# Antibody Fv substitutions against holo-[acyl-carrier-protein] synthase

The target is holo-[acyl-carrier-protein] synthase from Actinomycetota.

Target sequence: MIGLGIDAVEVDRFRRTLARTPGIRARLFTPAELEYVSAKADPAPSLAARFAAREAVMKALGVGLGAFGFHDVSVMVETSGQPRLLVSGRAAELSDAAGVTRWHLSITHVDLVAIAAAAAL

Starting Fv, numbered sequentially along each chain: VH: EVQLVQSGAEVKKPGESLKISCKGSGYTYDPYLIGWVRQMPGKGLEWMGMILVYFGRKYYSEKFKVQVTISADKSISTAYLQWSSLKASDTAMYYCARWELFGTTAYPYWGQGTLVTVSS VL: DIVMTQTPLSLSVTPGQPASISCRSSQSLQLSGGKNILHWYLQKPGQSPQLLIYEGSNRYSGVPDRFSGSGSGTDFTLKISRVEAEDVGVYYCMQTFVRAITFGQGTKVEIK

Computed backbone of the complex, before any changes:
Amino acid sequence: MIGLGIDAVEVDRFRRTLARTPGIRARLFTPAELEYVSAKADPAPSLAARFAAREAVMKALGVGLGAFGFHDVSVMVETSGQPRLLVSGRAAELSDAAGVTRWHLSITHVDLVAIAAAAAL
Amino acid sequence: EVQLVQSGAEVKKPGESLKISCKGSGYTYDPYLIGWVRQMPGKGLEWMGMILVYFGRKYYSEKFKVQVTISADKSISTAYLQWSSLKASDTAMYYCARWELFGTTAYPYWGQGTLVTVSS
Amino acid sequence: DIVMTQTPLSLSVTPGQPASISCRSSQSLQLSGGKNILHWYLQKPGQSPQLLIYEGSNRYSGVPDRFSGSGSGTDFTLKISRVEAEDVGVYYCMQTFVRAITFGQGTKVEIK
């Protein structure tokens, strides 16, 4: 295992930030992620988990804010319902340089908290 | 166009608490980080930590992690640096600086500094 | 923590002459795409630091073109092609490559 990152996001605060900051969804999340949550009555828990996933990837690689763009990491959901990381652009370059050949992602959310763990292997 | 205005100079005694402020002005559309930088008399710059204001996420230097608390009130565009118990060694100039979340990874905007003097 | 080492620590320059300041990091600051996460600041006497160069070589808005940044990986240089009286102060390099942001120890530039 090359690295492991975990991050937690408070859902209510995240929901408020999304609601009062115009355009932030498109700046943080990929079109595919936004399409996935578009059918949800309350997308905030799912989006909070996806923000946590980006922070978890940064921690797993040992890099700071700004090392890669928010769109360089995307969470896709397989037909099984399993979340998976799609790493591209600058994040893919950092992953490759670190010797990462695959990523494992686990995400969960409860009413109050969304959590993501990202393992670089 | 972004301006950071810090609270005024402070003269304190060891053991006292203190909270200094950094208020931002100017139009901003995007989330931002406020960082705190210490400069001891005659010394260089030391990064203490930063806060991602809109998300309340905090990042501390290990050196300062247990010595200070960084916080913000985004409703008044103000970040804070706080000590629960000051020491004479906390005598320094303290700067705030602003990093745009979706901009460059540098601090282009700086406050004027707050001089904190801690003496018996 | 990434250690940032500046040389020289002090520099006296005749007005109109060039100056060069070196910054070396304890590990590479270069992203795999070539971007260097290293910045340069000037702190004039009695003033706050001001951004000169970001990401290794990019001049910040309003910074005179006599200032230039170069280098990559672990070795970076700030050059002033013709030092003027207003350039007096302490110059710092700073990295934001990792979460623990660090500065160099500073280079004091004086006019002789």
């Amino acid at each position: 295992m090359i690295g492991l990152g975990i991050d937690a996001v408070e859902v209510d605060r995240f929901r408020r930030t999304l609601a009062r900051t115009p355009g932030i969804r498109a700046r943080l999340f990929t079109p595919a992620e936004l399409e996935y949550v578009s059918a949800k009555a309350d997308p905030a828990p799912s989006l909070a988990a996806r923000f946590a996933a980006r922070e978890a990837v940064m921690k797993a690689l040992g890099v700071g804010l700004g090392a890669f763009g928010f769109h360089d990491v995307s969470v896709m959901v397989e037909t099984s319902g399993q979340p998976r990381l799609l790493v591209s652009g600058r994040a893919a370059e950092l992953s490759d340089a670190a010797g990462v050949t695959r990523w494992h992602l686990s995400i969960t959310h409860v009413d109050l908290v969304a959590i993501a763990a990202a393992a670089a292997l | 166009e972004v301006q950071l205005v810090q609270s005024g100079a402070e003269v304190k005694k060891p053991g006292e608490s203190l909270k200094i402020s950094c208020k931002g002005s100017g139009y901003t559309y995007d989330p931002y980080l406020i960082g705190w930088v210490r400069q001891m008399p005659g010394k260089g710059l030391e990064w203490m930590g930063m806060i991602l204001v809109y998300f309340g996420r905090k990042y501390y230097s290990e050196k300062f992690k247990v010595q200070v608390t960084i916080s913000a009130d985004k409703s008044i565009s103000t970040a804070y640096l706080q000590w629960s118990s000051l020491k004479a060694s906390d005598t320094a100039m303290y700067y705030c600086a602003r990093w745009e979340l979706f901009g460059t990874t540098a601090y282009p905007y700086w406050g004027q500094g707050t001089l904190v003097t801690v003496s018996s | 923590d990434i250690v940032m080492t500046q040389t020289p620590l002090s520099l006296s320059v005749t007005p109109g002459q060039p100056a060069s300041i070196s910054c070396r990091s304890s590990q590479s600051l270069q992203l795999s795409g070539g971007k260097n996460i290293l910045h340069w600041y000037l702190q004039k006497p009695g003033q706050s630091p001001q951004l000169l160069i970001y990401e290794g070589s990019n001049r910040y808005s309003g910074v005179p073109d006599r200032f230039s940044g170069s280098g990559s990986g672990t070795d970076f240089t700030l050059k002033i092609s013709r030092v003027e009286a207003e350039d007096v102060g302490v110059y710092y390099c700073m990295q934001t490559f990792v979460r623990a942001i660090t500065f160099g120890q500073g280079t004091k530039v004086e006019i002789k």

All structures and binding changes described here are computed predictions rather than measurements.

## VH p.Trp99Arg

Arginine at this CDR-H3 position gives a predicted gain. The tryptophan has no steady partner on the target, whereas arginine hydrogen-bonds to the backbone of target Leu65, and VH Leu101 now packs against that leucine too. A flexible hydrogen-bond donor seems to suit this glycine-rich target loop better than a bulky ring. The mutant becomes the working design.

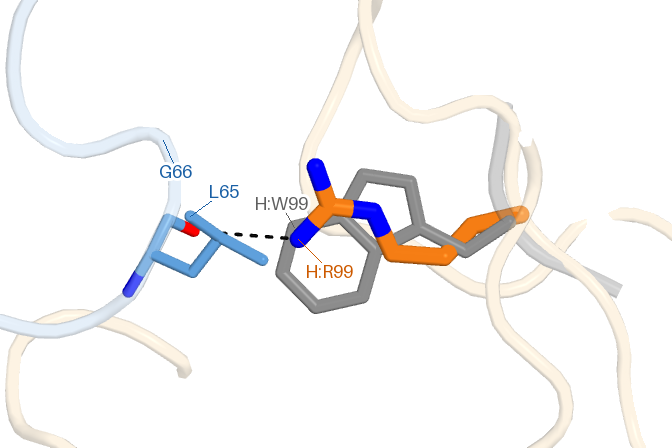
VH p.Trp99Arg, with the old side chain in gray, the new one in orange, and target Leu65 and Gly66 in blue. Dashes in these pictures mark polar contacts in a single prediction; the description keeps to bonds found in a majority of the models.

## VH p.Tyr59Trp

A large predicted loss follows this CDR-H2 substitution. The tyrosine hydrogen-bonds to target Glu55 and rests against target Leu65. Tryptophan is larger and lacks the hydroxyl, but the mutant cannot be placed reliably, so its contacts offer no explanation. Tyrosine stays.

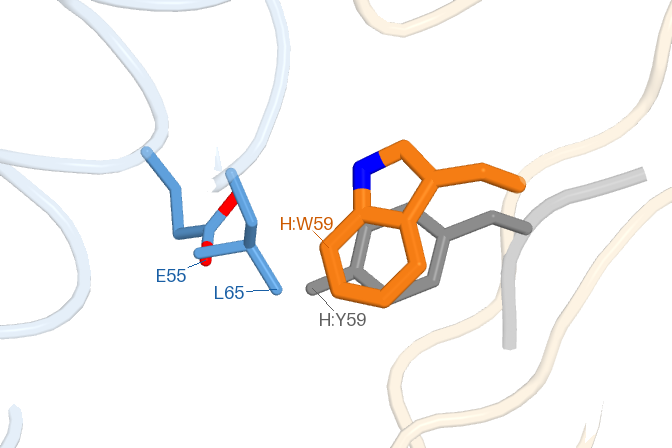
VH p.Tyr59Trp beside target Glu55 and Leu65.

## VL p.Val98His

Histidine here in CDR-L3 brings a predicted gain. Like valine, it only grazes the target loop around Gly62 and Gly64. Its neighbor VL Arg99, however, picks up packing against target Gly62 and Val63 and a hydrogen bond to the Val63 backbone, so the benefit may be indirect. The working design takes the histidine.

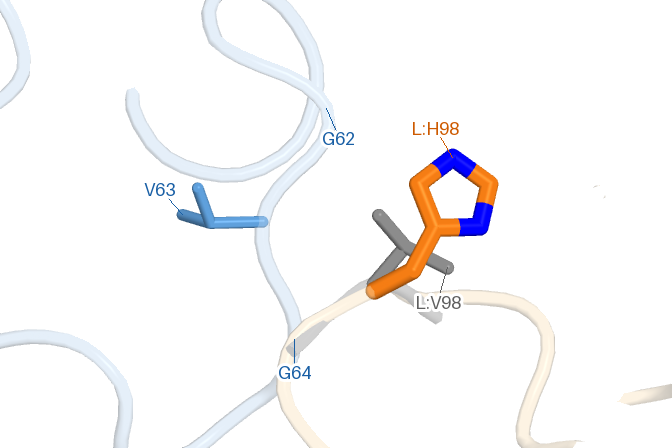
VL p.Val98His with target Gly62, Val63 and Gly64.

## VH p.Tyr54Asp

The aspartate mutant shows a predicted gain and is carried forward. The backbone hydrogen bond from this CDR-H2 position to target Thr17 persists, and ring packing against target Arg20 gives way to a backbone hydrogen bond. VH Phe55 adds a backbone bond to target Arg13. A small acidic residue plausibly suits this arginine-rich helix, although no salt bridge appears.

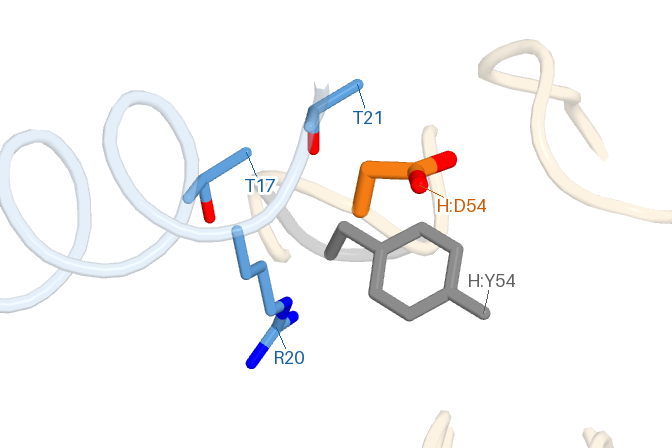
VH p.Tyr54Asp near target Thr17, Arg20 and Thr21.

## VH p.Tyr59Ala

Trimming this tyrosine to alanine causes a large predicted loss. The hydrogen bond to target Glu55 and the packing against Glu55 and Leu65 disappear, and VH Leu33 also loses touch with target Leu65. Since tryptophan fares badly too, the site appears to need tyrosine's particular combination of size and hydroxyl. The working design is unchanged.

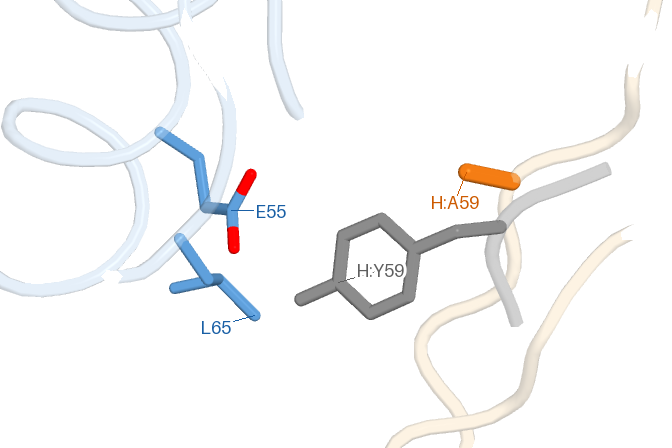
VH p.Tyr59Ala with target Glu55 and Leu65.

## VL p.Lys35Arg / VL p.Thr96Arg

Together these arginines produce a large predicted loss and are dropped. VL Lys35 lies against target Arg90 despite their like charges, while its replacement makes no lasting contact. VL position 96 shifts from brushing target Gly64 to brushing Leu65 and Gly66. VH Arg99 and Thr105 lose their hold on that loop, which suggests a disturbed fit, but neither substitution can be blamed alone.

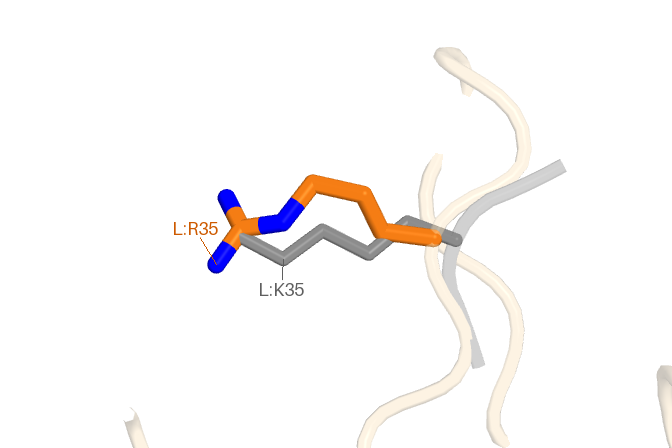
VL p.Lys35Arg, with the old binder overlaid on the new pose and no target residue near enough to draw.

## VH p.Arg57Gln

Glutamine leaves predicted binding essentially level. The arginine forms salt bridges with target Asp7 and Glu55, bonds to the Ala8 backbone and packs against Phe51 and Glu55. Glutamine offers only a hydrogen bond to Asp7 and packing against Phe51. Relief of repulsion from nearby target Lys59 may offset what is given up. The working design keeps arginine.

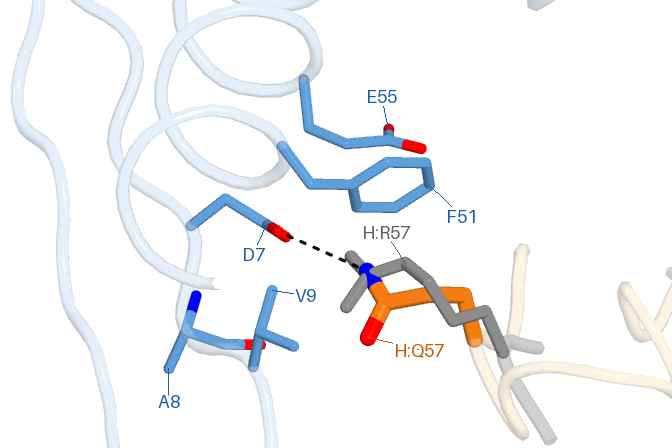
VH p.Arg57Gln among target Asp7, Ala8, Val9, Phe51 and Glu55.

## VH p.Phe55Gln / VL p.Ser32Lys

The predicted loss for this pair is large. At VH position 55, glutamine still touches target Phe14 and now hydrogen-bonds to Thr17, but gives up Leu28. At VL position 32, lysine loses serine's hydrogen bond to target Glu93 and forms no salt bridge in return. Either the polar amide in a hydrophobic patch or the missing bond could be responsible. Neither substitution is kept.

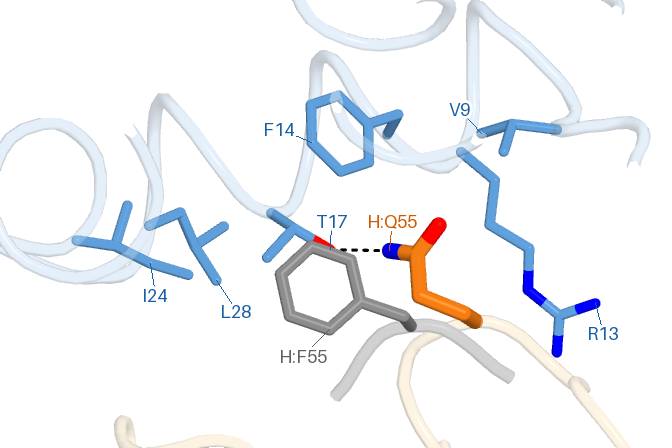
VH p.Phe55Gln with target Arg13, Phe14, Thr17 and Leu28 among the residues drawn.

## VH p.Thr105Trp

Tryptophan at this CDR-H3 site leads to a large predicted loss. It keeps threonine's contact with target Gly66 and extends to Ala67, yet contacts elsewhere lapse, including VH Pro31 with target Thr21 and the VH Asp54 bond to target Arg20. The bulky ring may nudge the binder out of position. Threonine remains.

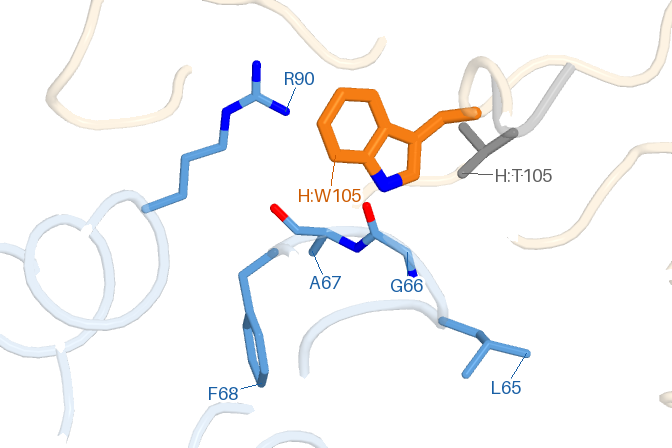
VH p.Thr105Trp beside target Leu65, Gly66, Ala67, Phe68 and Arg90.

## VH p.Leu33Arg / VL p.Leu31Tyr

Replacing both leucines results in a large predicted loss. In the working design, VH Leu33 packs against target Leu65, and VL Leu31 against target Arg90 and Leu94. The mutant yields no dependable arrangement, so its contacts cannot explain the loss or apportion it. Both leucines stay.

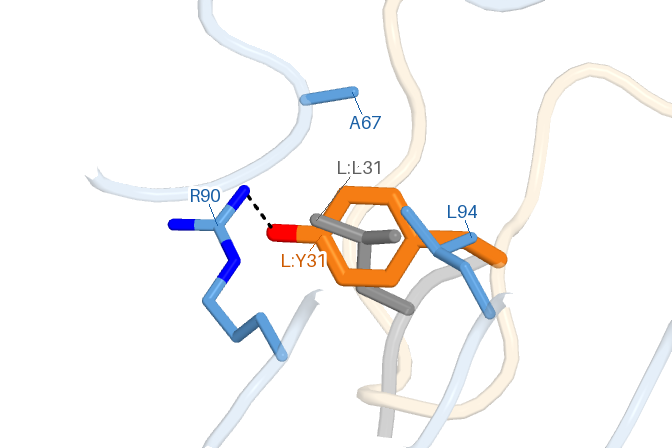
VL p.Leu31Tyr near target Ala67, Arg90 and Leu94.

## VH p.Arg57Asn

Asparagine gives a predicted loss and is set aside. Like glutamine, it trades arginine's salt bridges for a hydrogen bond to target Asp7, but it is a methylene shorter and no longer packs against target Phe51. The comparison suggests that reach matters more here than positive charge.

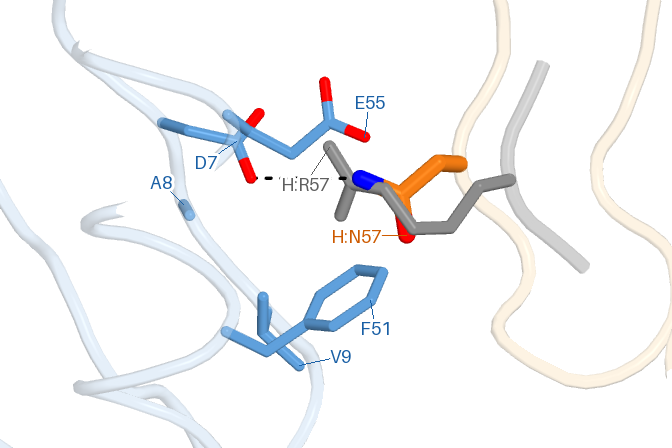
VH p.Arg57Asn with target Asp7, Ala8, Val9, Phe51 and Glu55.

## VH p.Thr105Arg

This mutant suffers a large predicted loss. Threonine's packing against target Gly66 becomes a hydrogen bond to the Gly66 backbone, while VH Asp54 loses its bond to target Arg20 and VL Lys35 leaves target Arg90. Read alongside tryptophan, the result implies little room for a large side chain. Threonine is retained.

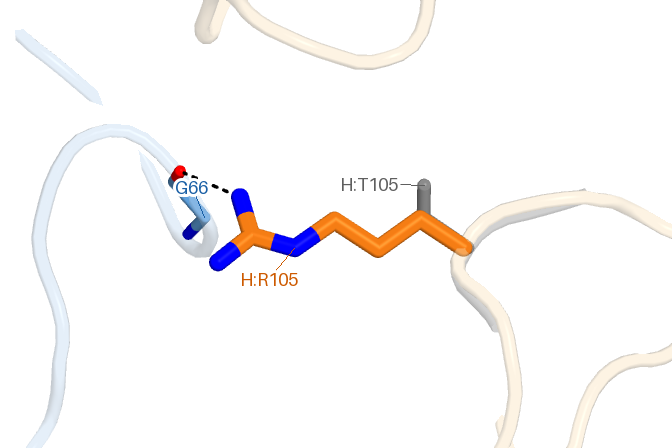
VH p.Thr105Arg and target Gly66, with the old binder overlaid on the new pose.

## VH p.Leu52Tyr

With tyrosine at this CDR-H2 position, the predicted loss is large. Leucine only skims target Phe51, and the mutant has no trustworthy placement to compare. Crowding is possible, but the contacts do not establish it. The working design keeps leucine.

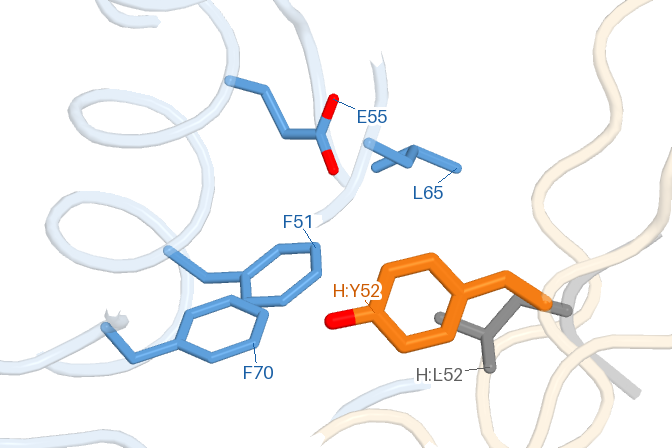
VH p.Leu52Tyr among target Phe51, Glu55, Leu65 and Phe70.

## VH p.Gly56Lys

A predicted loss accompanies the lysine, so glycine stays. Glycine makes only glancing contact with target Arg13. Lysine packs against it, and VH Phe55 loses its backbone bond to that arginine. Positive charge beside a basic helix, or reduced backbone freedom in CDR-H2, could account for the cost.

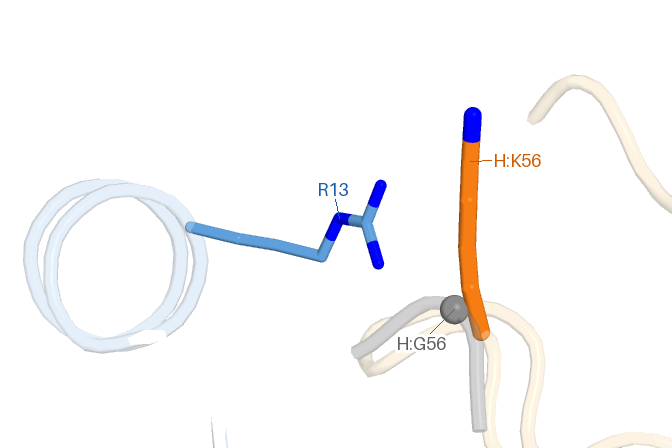
VH p.Gly56Lys next to target Arg13.

## VL p.Lys35Ile / VL p.His98Gly

This pair delivers a predicted gain and enters the working design. Isoleucine scarcely meets target Arg90 and removes the like charge beside it. VL His98, by now bonded to the backbone of target Gly62, gives way to a glycine that bonds backbone to backbone with target Gly64, while VL Arg99 loses its backbone bond to Gly62. Charge relief and a closer loop fit may both help, but their shares are not separated.

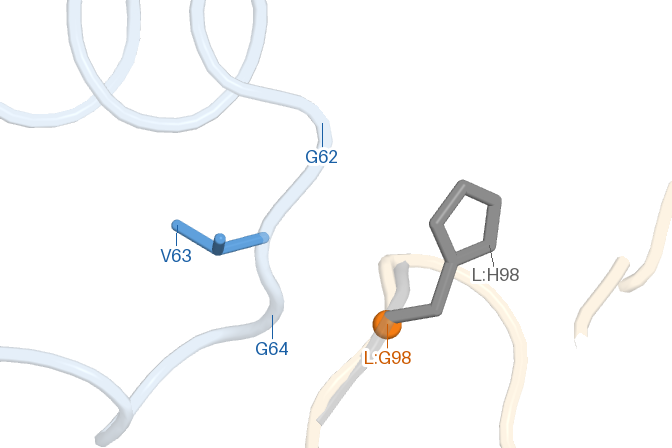
VL p.His98Gly with target Gly62, Val63 and Gly64.

## VH p.Phe55Trp / VH p.Thr105Ser

The double mutant shows a large predicted loss. Tryptophan keeps phenylalanine's packing against target Phe14, Thr17 and Leu28, extends it to Ile24 and Phe51, and adds a backbone hydrogen bond to target Arg13. Serine gives up threonine's packing against target Gly66 and only grazes Leu65. The larger ring may crowd its site despite the extra contacts, or threonine's methyl group may be missed, and this mutant cannot distinguish the two. The working design takes neither substitution.

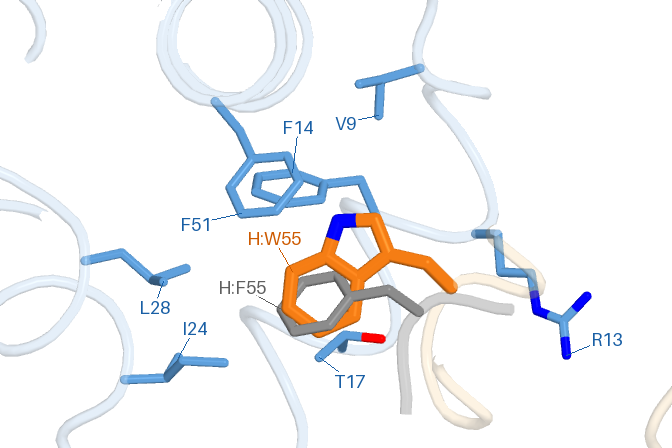
VH p.Phe55Trp among target Val9, Arg13, Phe14, Thr17, Ile24, Leu28 and Phe51.

## The resulting design

The best design combines VH p.Tyr54Asp / VH p.Trp99Arg / VL p.Lys35Ile / VL p.Val98Gly. It shows a large predicted gain over the start, and its interface is modelled with confidence.

Final sequence: VH: EVQLVQSGAEVKKPGESLKISCKGSGYTYDPYLIGWVRQMPGKGLEWMGMILVDFGRKYYSEKFKVQVTISADKSISTAYLQWSSLKASDTAMYYCARRELFGTTAYPYWGQGTLVTVSS VL: DIVMTQTPLSLSVTPGQPASISCRSSQSLQLSGGINILHWYLQKPGQSPQLLIYEGSNRYSGVPDRFSGSGSGTDFTLKISRVEAEDVGVYYCMQTFGRAITFGQGTKVEIK

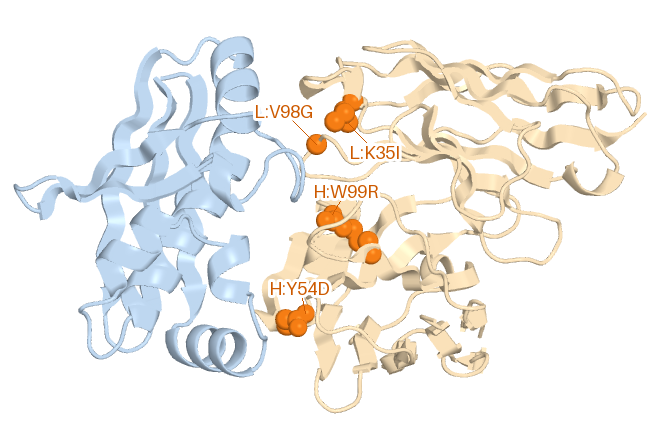
The whole final complex, with the target pale blue, the binder pale orange and side chains that differ from the start as orange spheres.

## What the predictions favor against this target

Along the target loop from Gly62 to Ala67, the predictions favor hydrogen bonds to the backbone, supplied by VH Arg99 and by VL Phe97, Gly98 and Arg99. Target Leu65 is covered by VH Leu33, Tyr59 and Leu101. Tyrosine, which also bonds to target Glu55, is strongly preferred to alanine or tryptophan at VH position 59.

The hydrophobic surface around target Phe14, Leu28 and Phe70 takes phenylalanine rings at VH positions 55 and 102, although the former is varied only in pairs and the latter is untested. VH position 57 appears to need a polar side chain long enough to reach target Asp7 and Phe51, and either arginine or glutamine serves.

Near the target's arginines, the predictions favor aspartate at VH position 54, glycine at VH position 56 and, tentatively, an uncharged residue at VL position 35. They discourage extra bulk at VH positions 52, 59 and 105, where the larger side chains tried all come with large predicted losses.